A surface crowded with arginine and lysine poses an awkward chemical problem: these side chains are long and flexible, charged at the tip but greasy along the stem, and here they surround a patch of tryptophan and leucine. The site belongs to a DUF5666 domain-containing protein from Actinomadura, possibly a single domain of it, and the binder is an antibody Fv.

Target: MKRKDGFHLATWQRGKITAVSATGVTVRSDDGVSWTWTSDGKTRVRKNGEKSSLKGLASGDQVLVAGERSGGTRTARLIRVPKHR

Starting Fv: VH: QVQLVQSGGGVVQPRRSLRLSCAASGFTFSDYWMHWVRQAPGKGLEWVAVIDYDDSEKYYADSVKGRFTVSRDNSKNTLYLQMNSLRAEDTSVYYCARDRGYDDVDAFFSWALDTWGQGTLVTVSS VL: QPVLTQPPSASGSPGQRVTISCSGSSSNIGLFFVNWYQQLPGTAPKLLIYSNSNRPSGVPDRFSGSKSGTSASLAISGLQSEDEAVYYCAASDLSSELSGVFGGGTKLTVL

Structure prediction before any mutation:
Amino acid sequence: MKRKDGFHLATWQRGKITAVSATGVTVRSDDGVSWTWTSDGKTRVRKNGEKSSLKGLASGDQVLVAGERSGGTRTARLIRVPKHR
Amino acid sequence: QVQLVQSGGGVVQPRRSLRLSCAASGFTFSDYWMHWVRQAPGKGLEWVAVIDYDDSEKYYADSVKGRFTVSRDNSKNTLYLQMNSLRAEDTSVYYCARDRGYDDVDAFFSWALDTWGQGTLVTVSS
Amino acid sequence: QPVLTQPPSASGSPGQRVTISCSGSSSNIGLFFVNWYQQLPGTAPKLLIYSNSNRPSGVPDRFSGSKSGTSASLAISGLQSEDEAVYYCAASDLSSELSGVFGGGTKLTVL
Repeated sequence: MKRKDGFHLATWQRGKITAVSATGVTVRSDDGVSWTWTSDGKTRVRKNGEKSSLKGLASGDQVLVAGERSGGTRTARLIRVPKHR
Repeated sequence: QVQLVQSGGGVVQPRRSLRLSCAASGFTFSDYWMHWVRQAPGKGLEWVAVIDYDDSEKYYADSVKGRFTVSRDNSKNTLYLQMNSLRAEDTSVYYCARDRGYDDVDAFFSWALDTWGQGTLVTVSS
Repeated sequence: QPVLTQPPSASGSPGQRVTISCSGSSSNIGLFFVNWYQQLPGTAPKLLIYSNSNRPSGVPDRFSGSKSGTSASLAISGLQSEDEAVYYCAASDLSSELSGVFGGGTKLTVL
């Protein structure tokens, strides 16, 4: 759900990672929408119940991403890969 | 007839341990995230811990981290809270609760606790 | 000091409308859904509102929830004496490790 309160809009996505880079991830949700999320020093990554990093993520991982959108940039605050789908 | 029935409370001295149990019936226990929430006498609610469908993903409040362990045995439909190194400030009524779960994209644990146990009093006193 | 801030008390007369605020931050209400709980004296809490504005089965439509920005509100219309209870907002929080947080609770008195 997108909301408008100033320059930051809270957003989230559930889907499958289709690309991982040094600075973020691209996720495709079941409806076919693909979004690229930028990671920064505040981004928390959790995989299988443990702390992780972008290096621990892989294409094909089922993921929930929560973050903020400012302008055309989506910045991840949390990237989570559950152990079971 | 969804039900959570709690046991294991009581009076205990500081630095001792206690294990709480929460027995589930009337639903498929292994389909749900489960929570522990506590309430000190005359005070508000404080979240304590959450555990996923099996014993693979757990989160704790800072106030209990390193001292409390949440666990479950799906073959017995039972949720547990192991409380070690108990302190006076741990005195509370402890509730177990079922996370409703949700189809929404925002459903980590959804934090929608739709079924609560009856509560169990733990008193930590010298 | 609770992460989510609620007024400690609220009051209204039967038939009136009362609102209870819940103030949070971009790390909780700004990112995650808000739920509300009703706790009658001497009882376990009961889920009243989930996912910002949805009512579970059995909760009357005079209870409504809303969210704007980093704040949420519970409204009770047609106030009745049995609504006298403590009301808590709750959300996930990401300001440190992922956790759940409750507001401090609002004691509603029906006059």

Structures and outcomes alike are computed, so every verdict rests on prediction rather than an assay. Numbering runs sequentially along each chain; binder residues are marked VH or VL, and unmarked ones are the target's. Each round makes substitutions in the template, the best design so far, and is judged against it.

Round 1 changes VH aspartate 103 to serine and VL leucine 31 to phenylalanine. The aspartate grazes Arg14, while the leucine rests against Gly67 and Arg77. The variant is predicted to bind much more weakly and is set aside. It has no reliable placement, but a ring may be too bulky so near the target backbone.

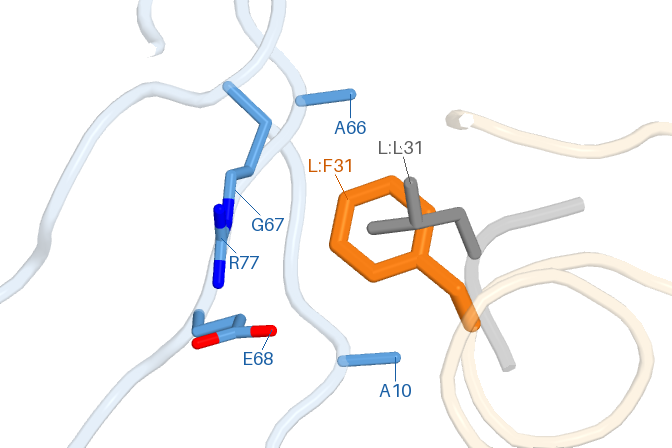
VL leucine 31 to phenylalanine near Gly67 and Arg77, with the old side chain gray, the new one orange and target residues blue. Only one of the repeated predictions is pictured each time, with dashes for its possible hydrogen bonds; some don't hold up in repeat predictions, and the text doesn't count them.

Round 2 takes VH aspartate 54 to serine, VL serine 27 to proline and VL leucine 31 to aspartate. The first two hydrogen-bond to His84 and Arg77 respectively, and the leucine lies on Gly67 and Arg77. Predicted binding is far weaker, with no settled arrangement. Proline has no hydroxyl to offer Arg77, though any of the three could be responsible.

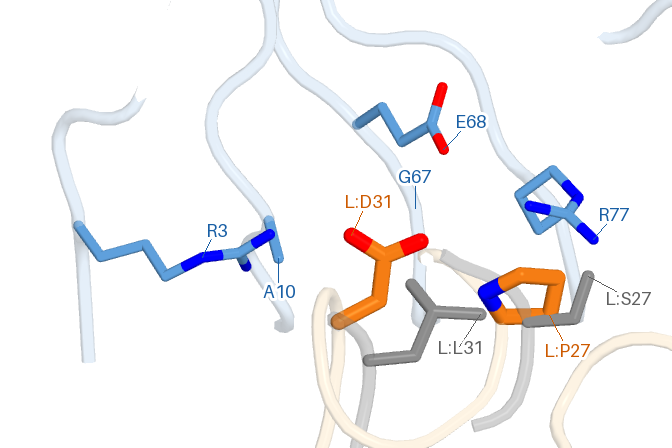
VL leucine 31 to aspartate and serine 27 to proline, overlaid on the template's pose near Gly67, Glu68 and Arg77.

In round 3, VH glutamate 57, which touches Gly49 and forms a salt bridge with Arg80, goes to tyrosine, and VL serine 95, at the fringe of Arg44, goes to threonine. This pair is expected to bind much more weakly. The complex is unresolved, but losing the charge that meets Arg80 is a plausible cause.

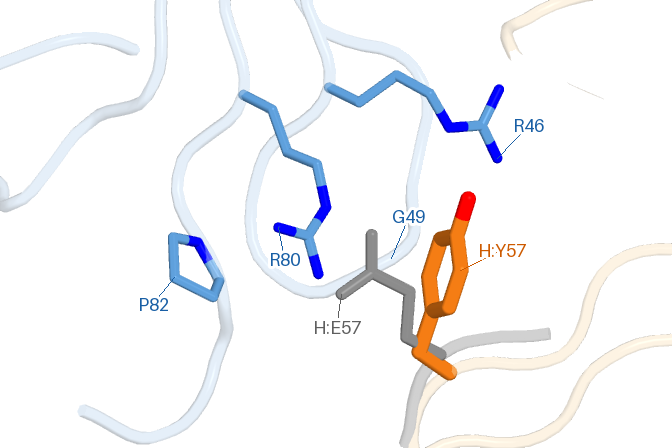
VH glutamate 57 to tyrosine, overlaid on the template's pose near Gly49 and Arg80.

Round 4 stays within VL: leucine 31 to glutamine, leucine 94 to phenylalanine and leucine 98 to isoleucine. The first two flank Arg77, also touching Gly67 and Leu78 respectively; the third has no lasting contact. Modelled binding falls steeply and the placement becomes uncertain, perhaps because the nonpolar fit around Arg77 is disturbed from both sides.

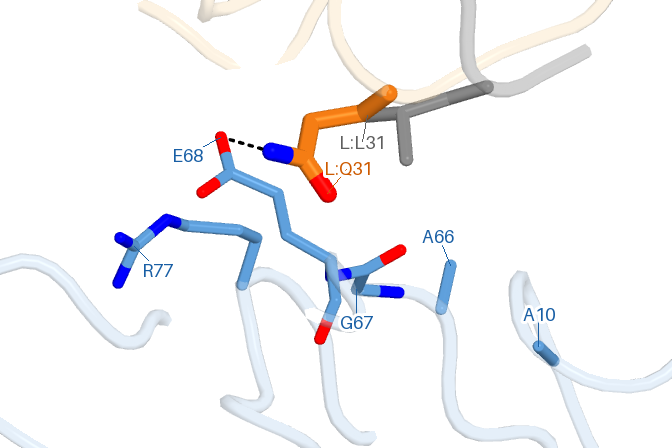
VL leucine 31 to glutamine beside Gly67, Glu68 and Arg77.

Round 5 pairs VH aspartate 106 to glutamate with VL serine 96 to tyrosine. The aspartate just reaches Arg14, and the serine makes a backbone hydrogen bond with Arg44. The Fv is predicted to bind far more weakly, without a dependable pose. Since charge is preserved, added bulk or reach seems the likelier problem.

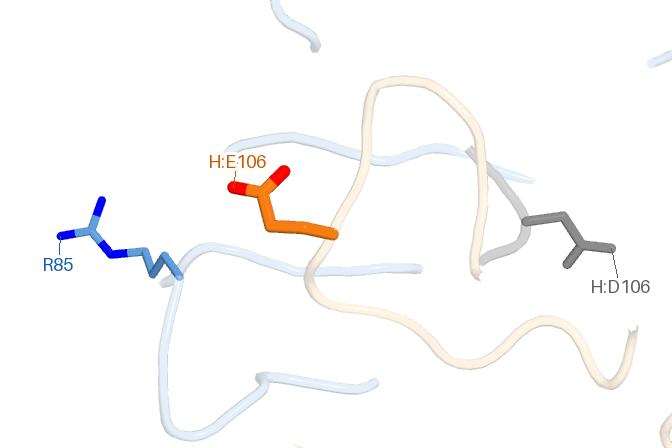
VH aspartate 106 to glutamate, overlaid on the template's pose with Arg85.

Round 6 changes VH valine 105 to glutamate, VL leucine 94 to tryptophan and VL serine 96 to glutamine. These contact Trp12, the Arg77 and Leu78 pair, and Arg44 respectively. Much weaker binding is predicted, and no clear complex emerges. A carboxylate may suit Trp12 poorly, or the larger side chains may crowd CDR-L3.

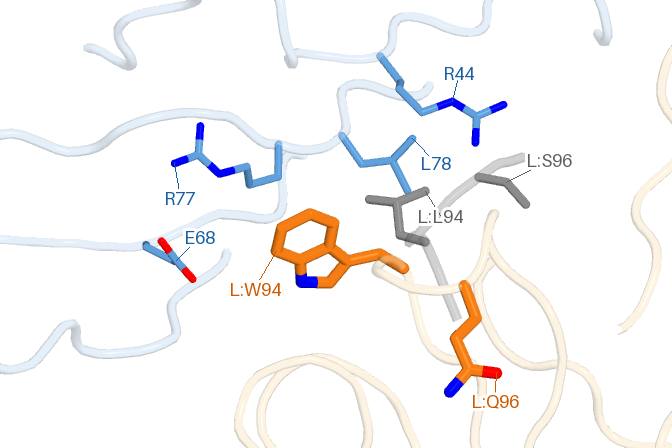
VL leucine 94 to tryptophan and serine 96 to glutamine near Arg44, Arg77 and Leu78.

Round 7 brings VH aspartate 52 to tyrosine, VH phenylalanine 109 to leucine and VL serine 92 to threonine, none of which starts with a steady target contact. The variant is predicted to bind more tightly and becomes the template. The pose shifts: VH Tyr52 lies along Lys83 and Arg85 and hydrogen-bonds to the Lys83 backbone, VH Leu109 settles against Trp12 and Leu64, and VL Thr92 stays unengaged. Elsewhere, VH Tyr53 meets Arg85, VH Val105 meets Leu64, and VH Asp103 forms a salt bridge with Arg14. Covering basic stems and the hydrophobic patch probably helps, though no single substitution can take the credit.

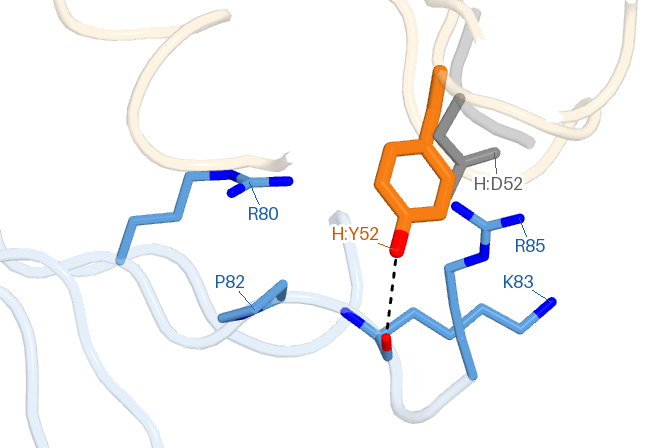
VH aspartate 52 to tyrosine among Arg80, Pro82, Lys83 and Arg85.

Round 8 takes VL glycine 30, which has no regular partner, to glutamine, and VL leucine 31, still against Gly67 and Arg77, to glutamate. The prediction is for far weaker binding, with no trustworthy pose. An acid might seem natural beside Arg77, but it sacrifices nonpolar surface and may be repelled by Glu68. Replacing glycine could also strain the loop.

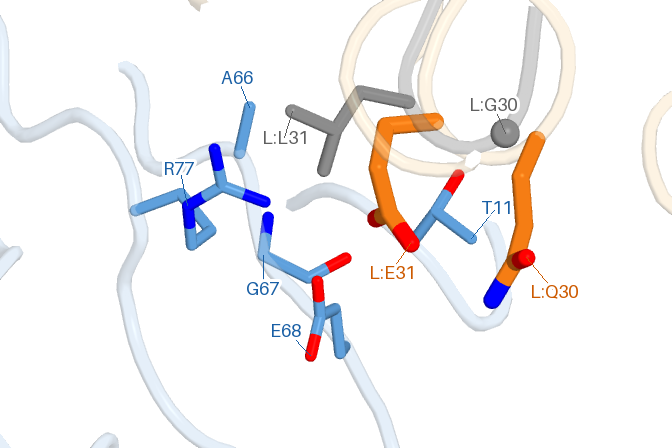
VL leucine 31 to glutamate and glycine 30 to glutamine, overlaid on the template's pose near Gly67, Glu68 and Arg77.

Round 9 combines VH phenylalanine 108 to tryptophan, VL phenylalanine 33 to leucine and VL asparagine 54 to arginine. The first nestles among Leu64, Leu78 and Arg80, the second brushes Trp12, and the third is unengaged. Together they are expected to bind much more weakly. The placement is doubtful; tryptophan may overfill its niche, and extra positive charge may be unwelcome.

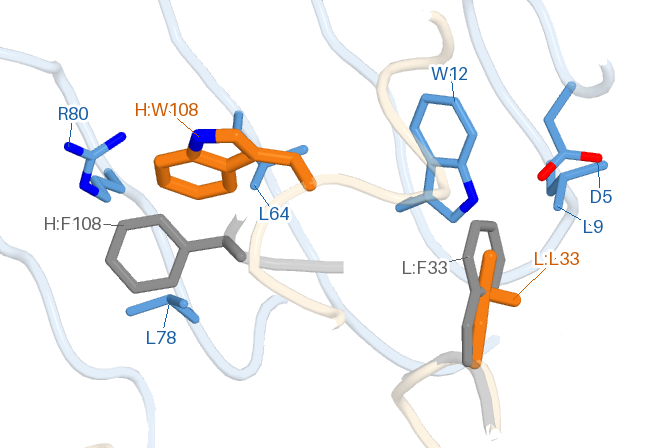
VH phenylalanine 108 to tryptophan and VL phenylalanine 33 to leucine, overlaid on the template's pose near Trp12, Leu64, Leu78 and Arg80.

Round 10 joins VL leucine 31 to phenylalanine, at the Gly67 and Arg77 contact, with VL serine 96 to lysine, at the backbone bond to Arg44. Computed binding drops sharply, leaving no credible pose. The ring may again fit badly, while lysine brings like charge toward Arg44.

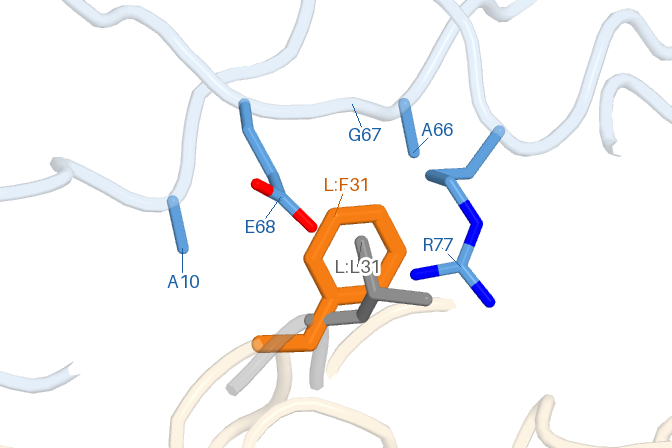
VL leucine 31 to phenylalanine beside Ala66, Gly67 and Arg77.

Round 11 changes VH serine 30 to asparagine, VH tyrosine 53 to arginine and VL serine 96 to glycine. The first skims Arg85, the second leans on it, and the third has its backbone bond with Arg44. Predicted binding is essentially unchanged, so the template stays. VH Asn30 remains marginal, and VH Arg53 still lies against Arg85 despite their like charges. VL Gly96 keeps the backbone bond, suggesting that this position needs smallness more than a hydroxyl.

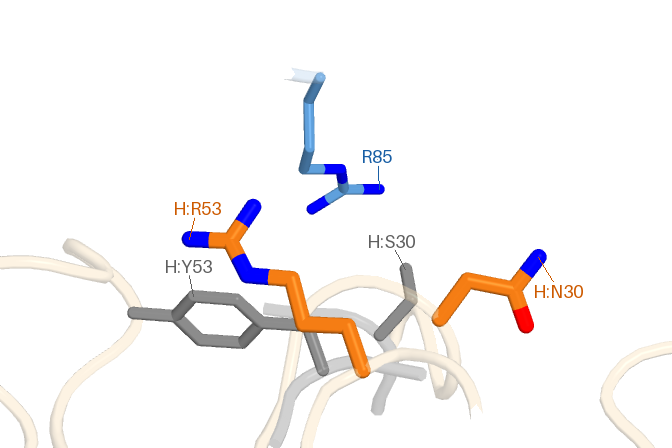
VH tyrosine 53 to arginine and serine 30 to asparagine beside Arg85.

Round 12 takes VH tyrosine 53, against Arg85, to phenylalanine, and VL leucine 98, now grazing Leu78, to isoleucine. This design is predicted to bind more tightly, and both substitutions enter the template. VH Phe53 keeps the Arg85 contact without a hydroxyl, while VL Ile98 rests on Arg46. VH Asp104 also gains a backbone hydrogen bond with Arg80, and VH Asp106 a salt bridge with Arg14, so the benefit may be partly indirect. The same isoleucine appeared in round 4, which suggests its companions caused that loss.

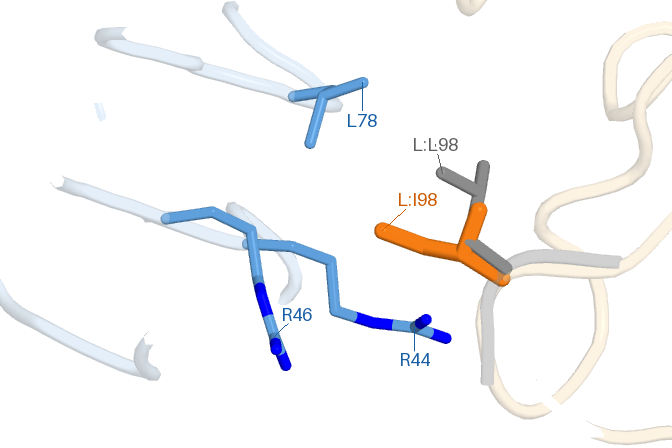
VL leucine 98 to isoleucine near Arg44, Arg46 and Leu78.

Round 13 changes VH aspartate 106 to proline and VL glutamate 97 to aspartate; these form salt bridges with Arg14 and Lys51 respectively. The variant is predicted to bind more weakly. The proline touches Trp12, Arg14 and Leu64, and the shorter acid switches to Arg46. Meanwhile VH Asp103 loses its Arg14 bridge, VH Tyr52 its side-chain contact with Lys83, and VH Tyr59 its hydrogen bond to Arg46. The new contacts apparently cannot repay those losses.

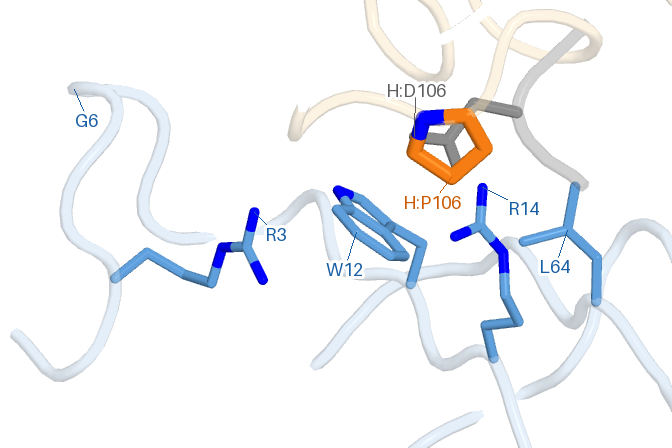
VH aspartate 106 to proline near Trp12, Arg14 and Leu64.

Round 14 combines VH aspartate 54 to lysine, VH leucine 109 to threonine and VL leucine 31 to phenylalanine. The aspartate now pairs with Lys83, the VH leucine covers Trp12 and Leu64, and the VL leucine meets Gly67 and Arg77. Far weaker binding is expected, with no definite pose. Charge reversal, reduced hydrophobic cover and added bulk could each contribute.

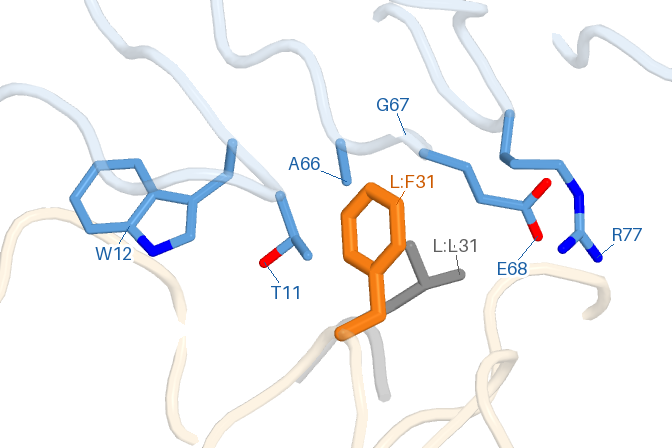
VL leucine 31 to phenylalanine, overlaid on the template's pose near Gly67 and Arg77.

Round 15 takes VH aspartate 104 to asparagine and VH aspartate 106 to proline. The former touches Pro82 and makes a backbone bond with Arg80; the latter pairs with Arg14. Binding is predicted to be weaker. The asparagine only brushes Trp12, and the proline sits on Trp12 and Leu64. VH Asp103 again loses Arg14, while VH Tyr52 and VH Asp54 loosen their hold on Lys83. The echo of round 13 suggests that proline unsettles the acidic CDR-H3 loop, although it is never tested alone.

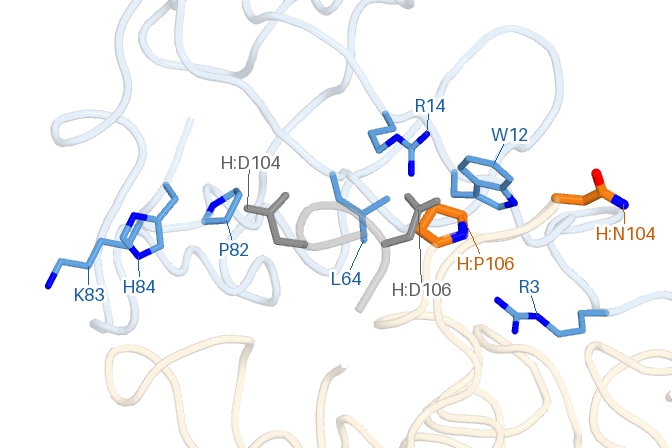
VH aspartate 106 to proline and aspartate 104 to asparagine near Trp12, Arg14, Leu64 and Pro82.

Round 16 changes VH serine 56 to valine and VH alanine 107 to leucine. The serine lightly touches Gly49 and Lys83, and the alanine Arg80. The pair is predicted to bind much more weakly. The valine merely skirts Asn48, Gly49 and Lys83, and the leucine finds no steady partner. The pose shifts, bringing VL Ile98 onto Leu78 but separating VH Tyr52 from Lys83 and VH Asp103 from Arg14. The extra bulk may displace the Fv.

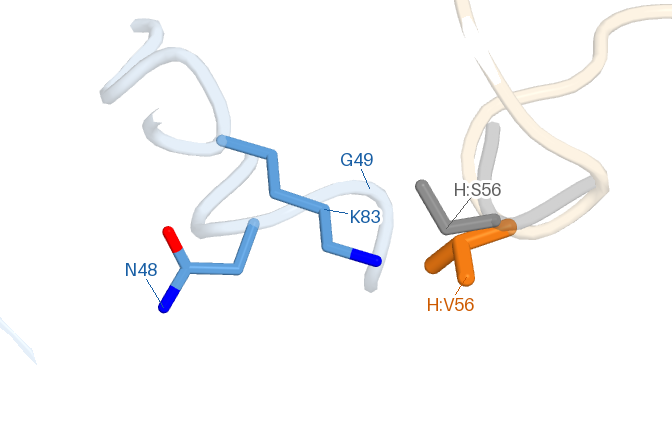
VH serine 56 to valine near Asn48, Gly49 and Lys83.

The best design is therefore the round 12 template, carrying VH Tyr52, Phe53 and Leu109 with VL Thr92 and Ile98. It is predicted to bind much more tightly than the starting Fv, though its modelled interface is only moderately confident.

Final Fv: VH: QVQLVQSGGGVVQPRRSLRLSCAASGFTFSDYWMHWVRQAPGKGLEWVAVIYFDDSEKYYADSVKGRFTVSRDNSKNTLYLQMNSLRAEDTSVYYCARDRGYDDVDAFLSWALDTWGQGTLVTVSS VL: QPVLTQPPSASGSPGQRVTISCSGSSSNIGLFFVNWYQQLPGTAPKLLIYSNSNRPSGVPDRFSGSKSGTSASLAISGLQSEDEAVYYCAATDLSSEISGVFGGGTKLTVL

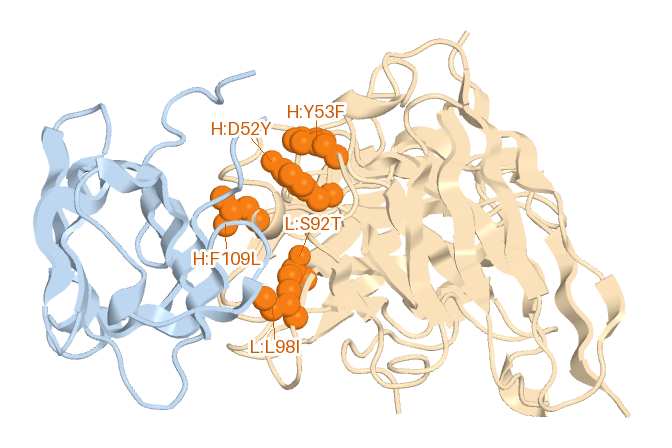
The whole final complex, with the target pale blue, the binder pale orange and side chains that differ from the start as orange spheres.

The predictions favor a binder that meets both the tips and the stems of this target's basic residues. Acids take the tips: VH Asp103 and Asp106 at Arg14, VH Glu57 at Arg80, VH Asp54 at Lys83, VH Asp31 at Arg85 and VL Glu97 at Lys51. Aromatics lie alongside, with VH Tyr52 at Lys83, VH Phe53 at Arg85, VH Tyr59 at Arg46, and VH Trp33 and Phe108 at Arg80. The patch around Trp12 and Leu64 suits the modest aliphatic side chains of VH Val105 and Leu109, while Arg77 is best served by VL Leu31 and Leu94, with a hydrogen bond from VL Ser27.

Because substitutions always come in groups, the warnings are inferences. The predictions disfavor replacing VL Leu31 with a ring, an acid or an amide, enlarging VL Ser96, putting proline at VH 106, removing the paired acids, or adding bulk at VH 56 and 107 together.